# Designing a minibinder for an Akkermansia muciniphila protein

The target is a maltose acetyltransferase domain-containing protein from Akkermansia muciniphila.

Target sequence: MRDEAEDFLETAHPDALRQIARARELTREYYFSAYSDTRRRSEILRELLGGIGDNVMIDTPFHCDYGKNIFLGNNVVINMNCILVDNAPIRIGSQVLIASNVQIYTASHPVLPQERLVTGWKKGKGTFFRPYALPIEIEDQV

Starting binder: MIRLRRDRDDPTRFVVTDPDGLDYIFDPDGRPILMPDGNLDVRLAPDPSGSIAVTQLIPNNYRRR

Folding the sequences together gives this model.
Amino acid sequence: MRDEAEDFLETAHPDALRQIARARELTREYYFSAYSDTRRRSEILRELLGGIGDNVMIDTPFHCDYGKNIFLGNNVVINMNCILVDNAPIRIGSQVLIASNVQIYTASHPVLPQERLVTGWKKGKGTFFRPYALPIEIEDQV
Amino acid sequence: MIRLRRDRDDPTRFVVTDPDGLDYIFDPDGRPILMPDGNLDVRLAPDPSGSIAVTQLIPNNYRRR
Repeated sequence: MRDEAEDFLETAHPDALRQIARARELTREYYFSAYSDTRRRSEILRELLGGIGDNVMIDTPFHCDYGKNIFLGNNVVINMNCILVDNAPIRIGSQVLIASNVQIYTASHPVLPQERLVTGWKKGKGTFFRPYALPIEIEDQV
Repeated sequence: MIRLRRDRDDPTRFVVTDPDGLDYIFDPDGRPILMPDGNLDVRLAPDPSGSIAVTQLIPNNYRRR
């Protein structure tokens, strides 16, 4: 069994909550943006994501926690209704097509309740649950 | 790190490598060919356009035994 402290994330930290709130604002604006407003849509994605290459199409709705932990290469399509839970880095290479309704989760919780609940949790000391995350890489699809 | 790639020996197959270096191997339709005794819950979905769908649940090592 790995060290619990090294595996768990603090998702209620004020900085993390601000990043999530900003990502929600950006993905909401992106969802309602006019398809023809390509300049603003590109600006939103560049602010939302940690990295984005050329010829990237992301259809809506698109959901993530932070956005800044998501890195896309060139010639990437992410079809509608995808959810990228990026508590750790998600790196997608170039020439990759992600189908509709794809869920890429870097974070999970322990299955057993006693391992899932934070012993001695106090109000304002992070999350009540013990999520942890591992980075995910999708290589170039050739 | 969890890595998804095409199999180098048979590019029609997909390989997911977990953090311990164990390989989970899938056929072109996303059906498992090799599922090691590891801690990764991974599913692939076929798509006629060649796209990849991965739903990942990281099994809790703590629940075994």

Every structure and every effect on binding described here is computed, not measured.

## 1. What do R3M, Q56V and Y62N do to the starting binder?

Prediction: The design ranks about the same, so the starting binder remains the template, the best design so far and the base for each round. In the binder's first strand, Met3 still lies against the target's Glu137 and Glu139 but cannot form Arg3's salt bridges with them. The binder's Val56 gains backbone hydrogen bonding with target Gln103 and contact with Ile136, while its Asn62 gives up Tyr62's contact with target Pro110. Gains and losses may cancel.

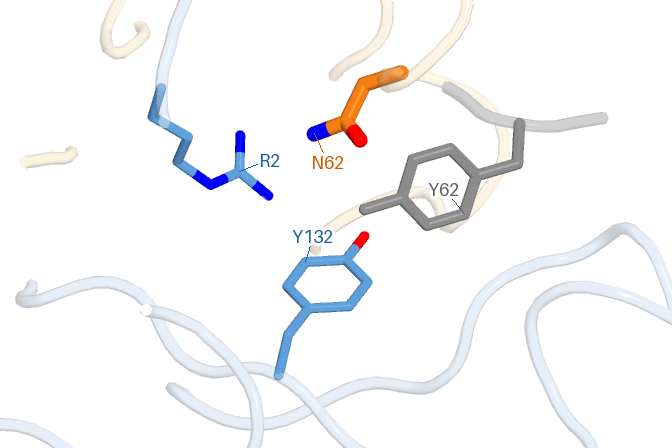
Y62N near target Arg2 and Tyr132, with the old side chain in gray, the new one in orange and the target's residues in blue. The close-ups each come from a single predicted structure, whose polar contacts are dashed; the text goes by what most predictions agree on, which may be fewer bonds.

## 2. How does N61Q fare?

Prediction: Predicted binding is essentially unchanged, and the template stays. Asn61, in a binder loop, only grazes the target's Tyr132. The longer glutamine rests against that residue and hydrogen bonds to it through the backbone, but this brings no clear benefit.

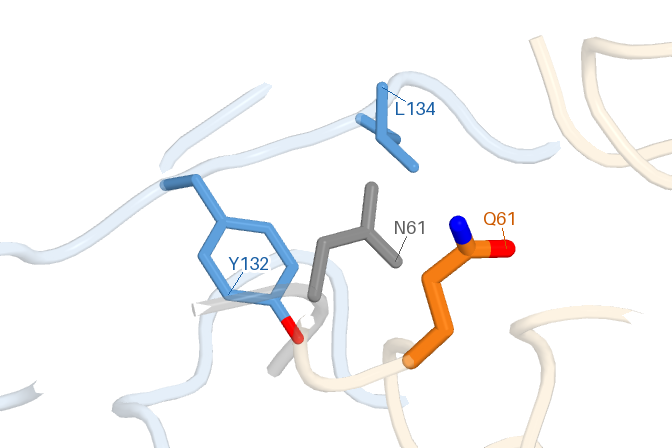
N61Q beside target Tyr132 and Leu134.

## 3. What follows from R5M, A53S and Y62L?

Prediction: The modelled interaction gets weaker, and the edits are dropped. In the template, the binder's Arg5 lies against target Glu139, its Ala53 brushes Val102 and its Tyr62 meets Pro110. The variant cannot be placed reliably, so its contacts are unknown. Removing a positive charge beside a glutamate could contribute, but no edit is tested alone.

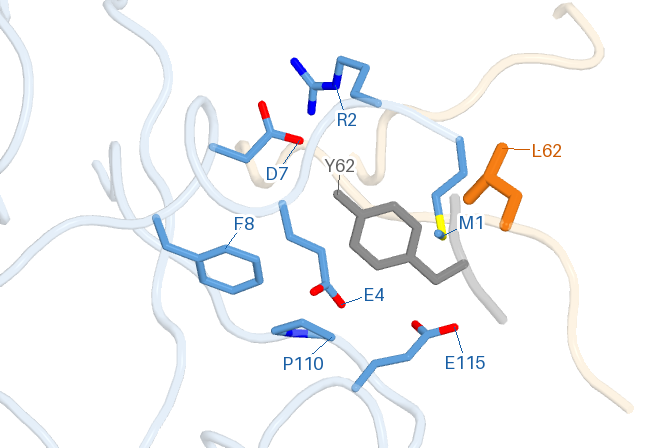
Y62L with nearby target residues, including Phe8, Pro110 and Glu115.

## 4. What is the effect of L4S?

Prediction: Predicted affinity decreases, leaving the template in place. The binder's Leu4 pairs its backbone with the target's Glu137 and Glu139 and sets its side chain against Ile138. With serine there, no dependable binding arrangement emerges. Serine has the same backbone groups, so the likely loss is the hydrophobic side chain that supports the strand pairing.

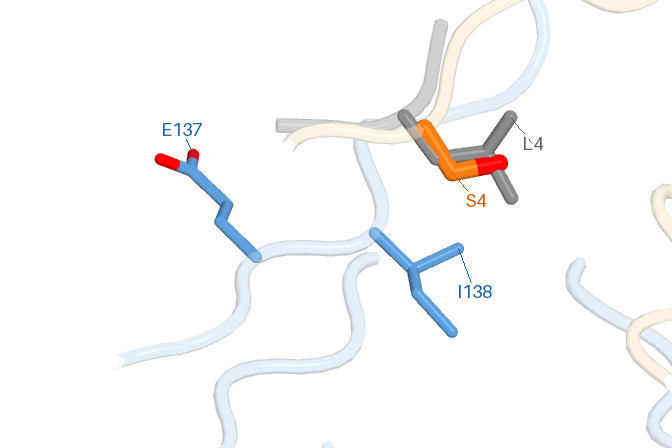
L4S next to target Glu137 and Ile138.

## 5. How do I58Y, P59F and Y62K compare with the template?

Prediction: There is no real change in rank, and none is kept. The binder's Tyr58, in its fifth strand, meets target Tyr105, where isoleucine only skimmed Ser108. Its Phe59 loses proline's backbone hydrogen bond to target Tyr132 and just reaches Ser108, and its residue 62 trades target Pro110 for Val111. Contacts are exchanged with no evident gain.

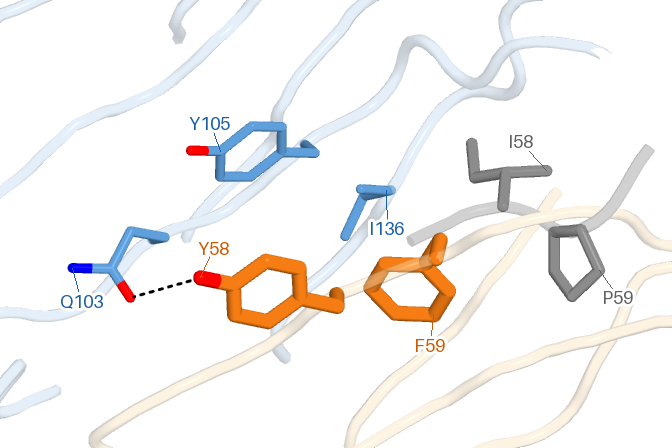
P59F and I58Y near target Gln103, Tyr105 and Ile136.

## 6. What comes of I52L and L57F?

Prediction: Predicted binding is improved, and this design becomes the template. Both edits lie in the binder's fifth strand. Leu52 loses isoleucine's faint touch on target Leu97, while Phe57 just reaches target Tyr105 from a position that had no lasting contact. These marginal differences do not explain the gain.

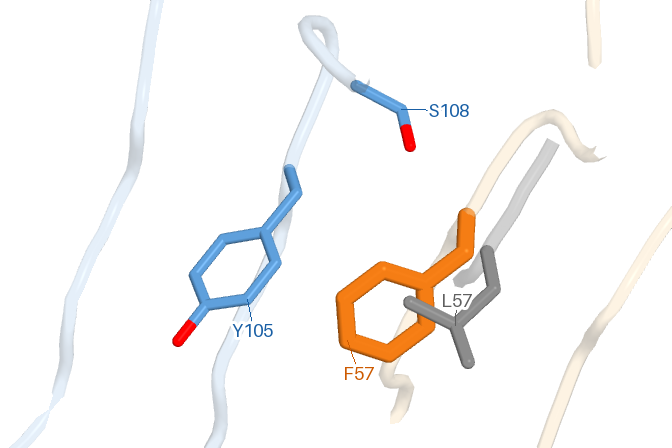
L57F near target Tyr105 and Ser108.

## 7. Where do A53F, F57M and Y62Q leave the design?

Prediction: It ranks worse and is set aside. Of the binder residues replaced, only Phe57 touches the target in this template, lightly, at Tyr105. The variant's placement is too uncertain to reveal a cause, although phenylalanine may be too bulky for the space around the binder's Ala53.

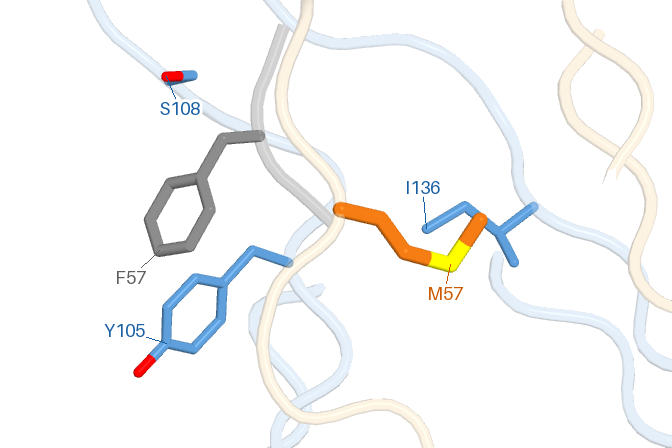
F57M with target Tyr105, Ser108 and Ile136.

## 8. What does N60H do?

Prediction: The modelled interaction stays about as strong, so the template is retained. The binder's loop residue Asn60 has no consistent partner, whereas the histidine ring lies against the target's Pro110 and Val111. The binder also repositions, and the added contact yields no net advantage.

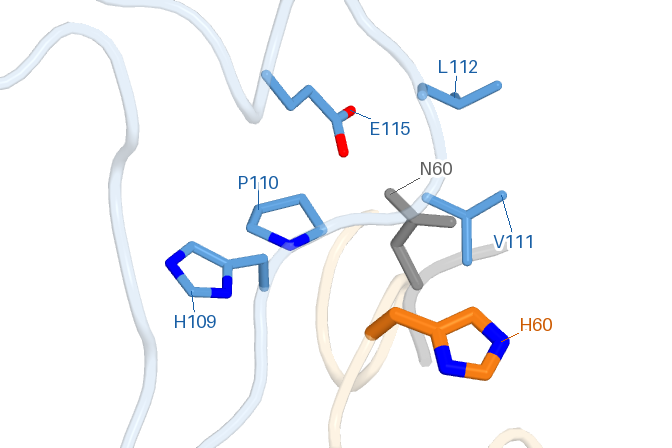
N60H beside the target stretch from His109 to Glu115.

## 9. How does the design respond to Y62V?

Prediction: Predicted binding is reduced, and tyrosine stays. The binder's Tyr62 has no persistent target contact in this template, while valine grazes target Tyr132 in an altered binding position. The contacts do not account for the decline. A β-branched residue might change the shape of this binder loop.

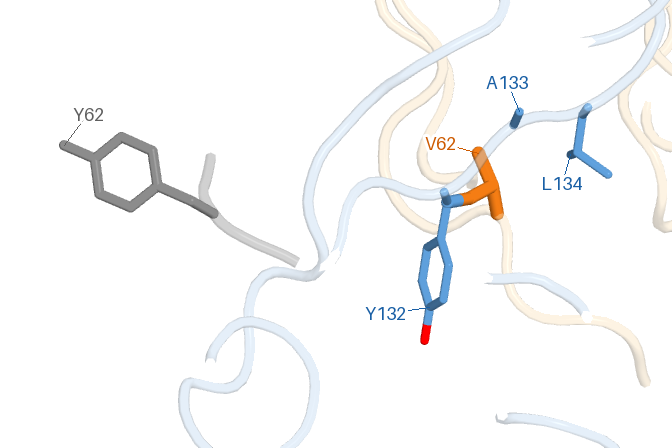
Y62V near target Tyr132, Ala133 and Leu134.

## 10. What happens with F14V and P59L?

Prediction: The pair ranks worse and is discarded. Phe14, in the binder's second strand, rests on target Val142, and its Pro59 brushes target Tyr132. No trustworthy arrangement is found for the variant. The smaller valine could leave a gap beside target Val142, though P59L may share the blame.

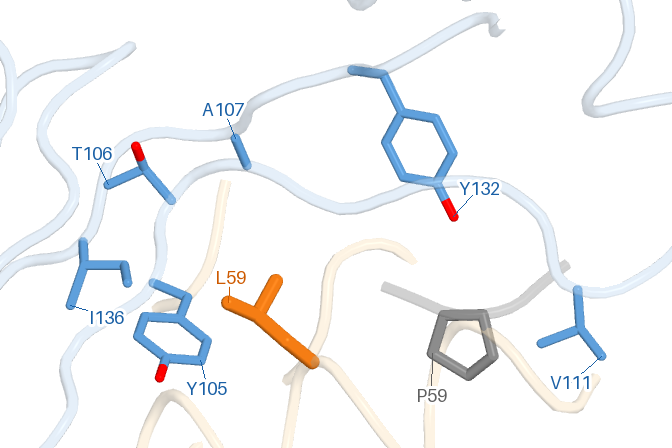
P59L among target residues including Tyr105, Tyr132 and Ile136.

## 11. What does P46F bring?

Prediction: Predicted affinity increases greatly, giving a new template. Pro46, in the binder's fourth strand, makes no stable contact, but phenylalanine reaches the target's Val142. The binder settles differently: its Leu52 now forms backbone hydrogen bonds with target Leu97 and Ala99, its Thr55 bonds to the backbone of target Gln103, and its Asp47 leaves target Ala99.

This lone edit thus affects distant contacts. The ring probably extends the hydrophobic cover over target Val142, and removing proline may also let the binder's strand adopt a more suitable shape.

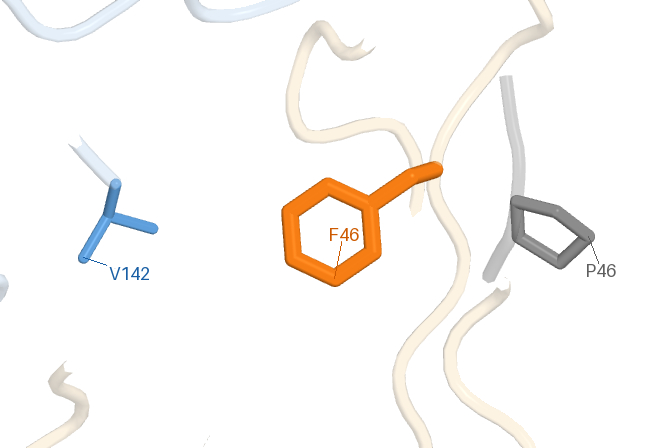
P46F and target Val142.

## 12. What is the result of D41E, S51A and T55L?

Prediction: The modelled interaction gets stronger, and all three edits carry forward. The binder's Leu55 exchanges threonine's hydrogen bond to target Gln103 for contact with Ile138. Its Ala51 keeps serine's contacts with target Leu97 and Ala99 without the hydroxyl, and its residue 41 stays clear of the target. A better match to these nonpolar surfaces is plausible, though the credit cannot be divided.

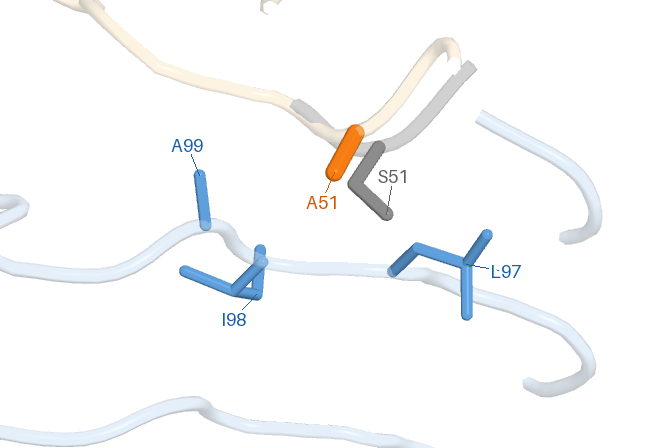
S51A against target Leu97, Ile98 and Ala99.

## 13. How do A51R and A53M turn out?

Prediction: The design ranks far worse, and both alanines stay. The binder's Arg51 still meets target Leu97 and Ala99, while its Met53 extends alanine's light contact with target Ala99 and Val102 to Asn101 and Gln103. Further along, binder Gln56 gains target Tyr105, and binder Phe57 gains Thr106 and Leu134. Despite the extra contacts, the long side chains may fit poorly where the strands approach closely, and arginine brings a charge to a nonpolar patch.

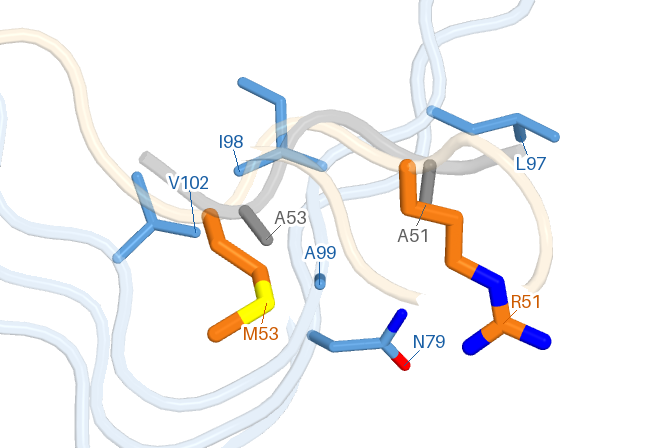
A51R and A53M near target Asn79, Leu97, Ile98, Ala99 and Val102.

## 14. What do P48E, F57I and P59N change?

Prediction: Predicted binding is improved, making this the template. The binder's Asn59 lies against target Leu134, where proline only skimmed Ser108 and Tyr132. Its Ile57 touches target Ile136 more lightly than phenylalanine did, its Tyr62 moves from target Val111 to Pro110, and its loop residue 48 remains out of contact. Replacing the prolines may ease the backbone's fit, but the contacts single out no cause.

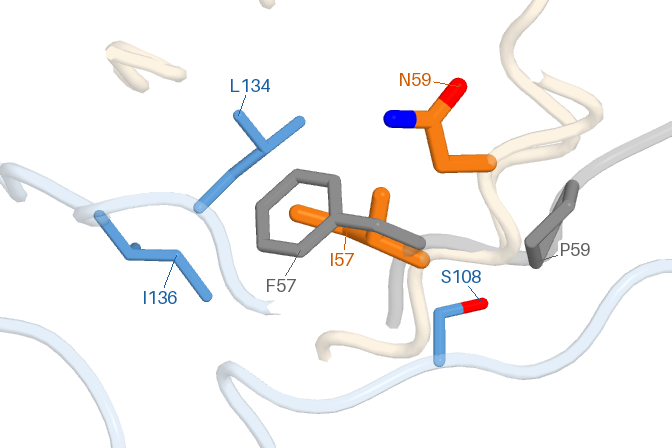
P59N and F57I with target Ser108, Leu134 and Ile136.

## 15. What follows from L4I, L52A and N61D?

Prediction: Predicted affinity decreases sharply, so the template holds. The binder's Ile4 keeps its backbone pairing and its contact with target Ile138 but misses Val142. Its Ala52 loses leucine's contact with target Ile98 and the backbone bonds to Leu97 and Ala99. Binder residue 61 has no partner either way.

As the binder moves, its Ile2 gains target Ile136, but its Phe46, Ala51 and Leu55 lose target Val142, Ala99 and Ile138, respectively. The two leucines seem to help hold the surrounding interface in register.

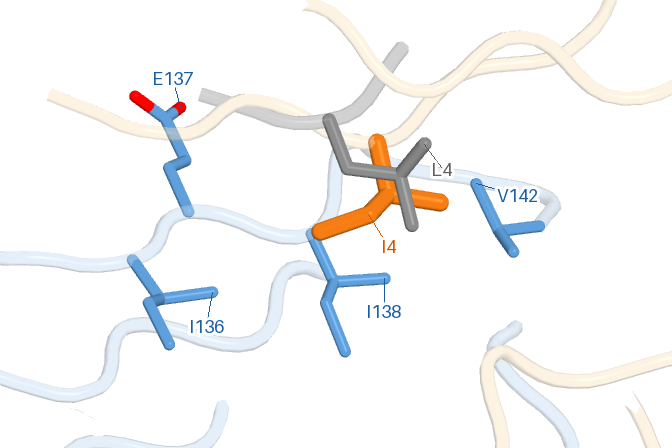
L4I beside target Ile136, Glu137, Ile138 and Val142.

## 16. How do L4M, N60V and N61L perform?

Prediction: The modelled interaction gets much weaker, and the edits are not adopted. The binder's Met4 preserves leucine's backbone bonds and its contacts with target Ile138 and Val142. In the loop, binder Val60 only brushes target His109 and Val111, whereas asparagine sat against Val111. Binder Leu61 gains target Tyr132, and binder Tyr62 gains Val111. These contacts leave so large a drop unexplained.

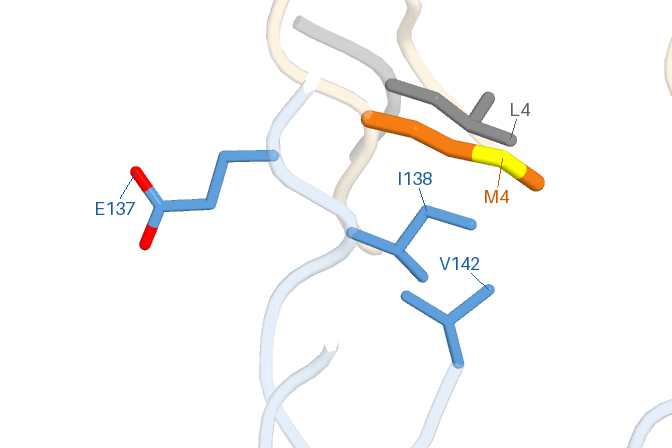
L4M with target Glu137, Ile138 and Val142.

## 17. What is the effect of R6M, E41M and A51V?

Prediction: Predicted binding is greatly reduced, and the template is unchanged. The binder's Met6 touches target Gln141 but lacks arginine's hydrogen bond to its backbone, and binder residue 41 still makes no contact. Binder Val51 adds target Ile98 to its neighbours, yet binder Leu52 loses backbone bonding with target Leu97, and binder Phe46 leaves Val142. The branched valine may wedge the strands apart, though the loss of Arg6 could matter too.

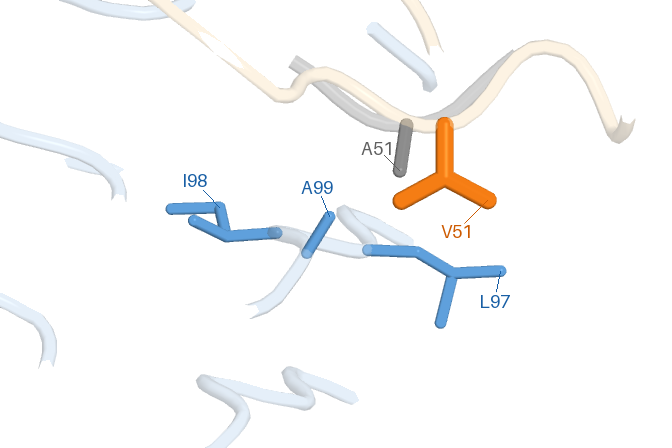
A51V against target Leu97, Ile98 and Ala99.

## 18. What happens with L4K, R5E and L55F?

Prediction: This combination ranks far worse and is dropped. In the template, the binder's Leu4 and Leu55 both meet target Ile138, and its Arg5 lies against target Glu139. The variant has no reliable placement. Chemistry suggests that lysine puts a charge on a hydrophobic patch, glutamate faces a like charge, and phenylalanine could crowd the site.

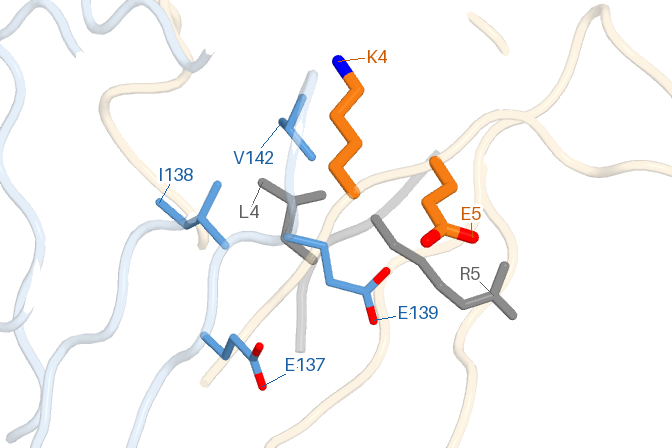
L4K and R5E near target Glu137, Ile138, Glu139 and Val142.

## 19. What comes of F14W, L52E and L55I?

Prediction: Predicted affinity decreases steeply, and the template stands. The binder's Phe14, Leu52 and Leu55 normally cover target Val142, Ile98 and Ile138, respectively, and with all three replaced the binder's position is unresolved. Glutamate beside target Ile98 is a likely mismatch, while tryptophan's size and isoleucine's branching could also disturb the fit.

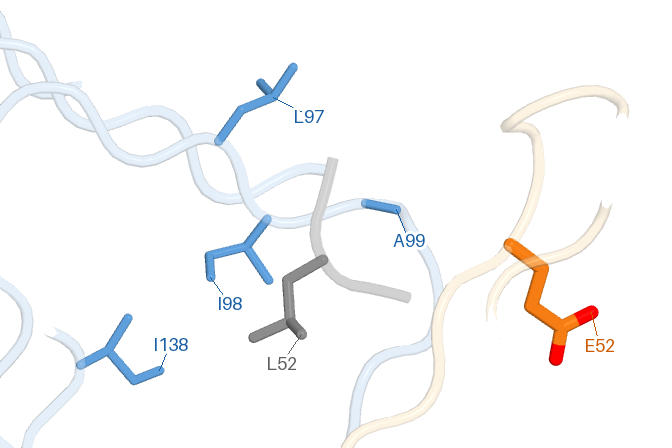
L52E with target Leu97, Ile98, Ala99 and Ile138.

## Which design ranks best, and what does this target want?

The best is the template from round 14, which ranks far better than the start and has a confidently predicted interface. It carries D41E, P46F, P48E, S51A, I52L, T55L, L57I and P59N.

Final binder: MIRLRRDRDDPTRFVVTDPDGLDYIFDPDGRPILMPDGNLEVRLAFDESGALAVLQIINNNYRRR

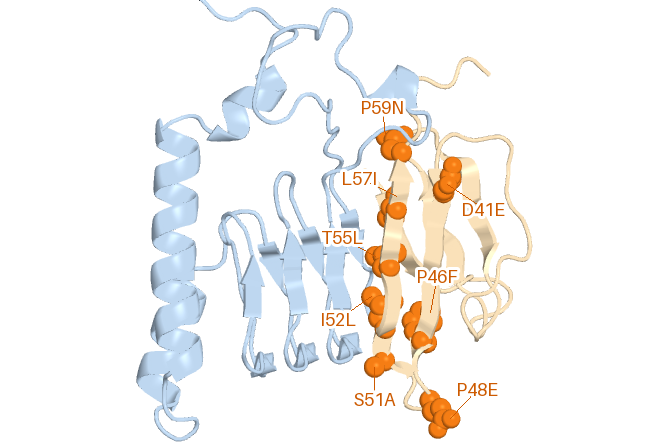
The whole final complex, with the target in pale blue, the binder in pale orange and side chains that differ from the start as orange spheres.

The predictions favor backbone pairing along two target segments: binder Ile2 and Leu4 with Pro135, Glu137 and Glu139, and binder Leu52 with Leu97 and Ala99. Hydrophobic side chains support this pairing. The binder's Leu4 and Leu55 cover target Ile138, its Leu52 covers Ile98, and its Leu4, Phe14 and Phe46 gather around Val142. P46F is the only edit that improves predicted binding when tested alone.

Polar contacts complete the modelled interface. The binder's Arg3 forms salt bridges with target Glu137 and Glu139, its Arg8 pairs with Glu139, and its Arg6 bonds to the backbone of Gln141, although round 1 suggests that Arg3's charge can be traded away. Binder Asn59, Asn60 and Tyr62 meet target Leu134, Val111 and Pro110, but adding contacts at binder positions 60 and 61 brings no predicted gain.

The predictions favor keeping alanine at binder positions 51 and 53 and leucine at 4, 52 and 55. They argue against bulk at those alanines and against shrinking, charging or reshaping those leucines, with the caution that most of this evidence comes from combined edits.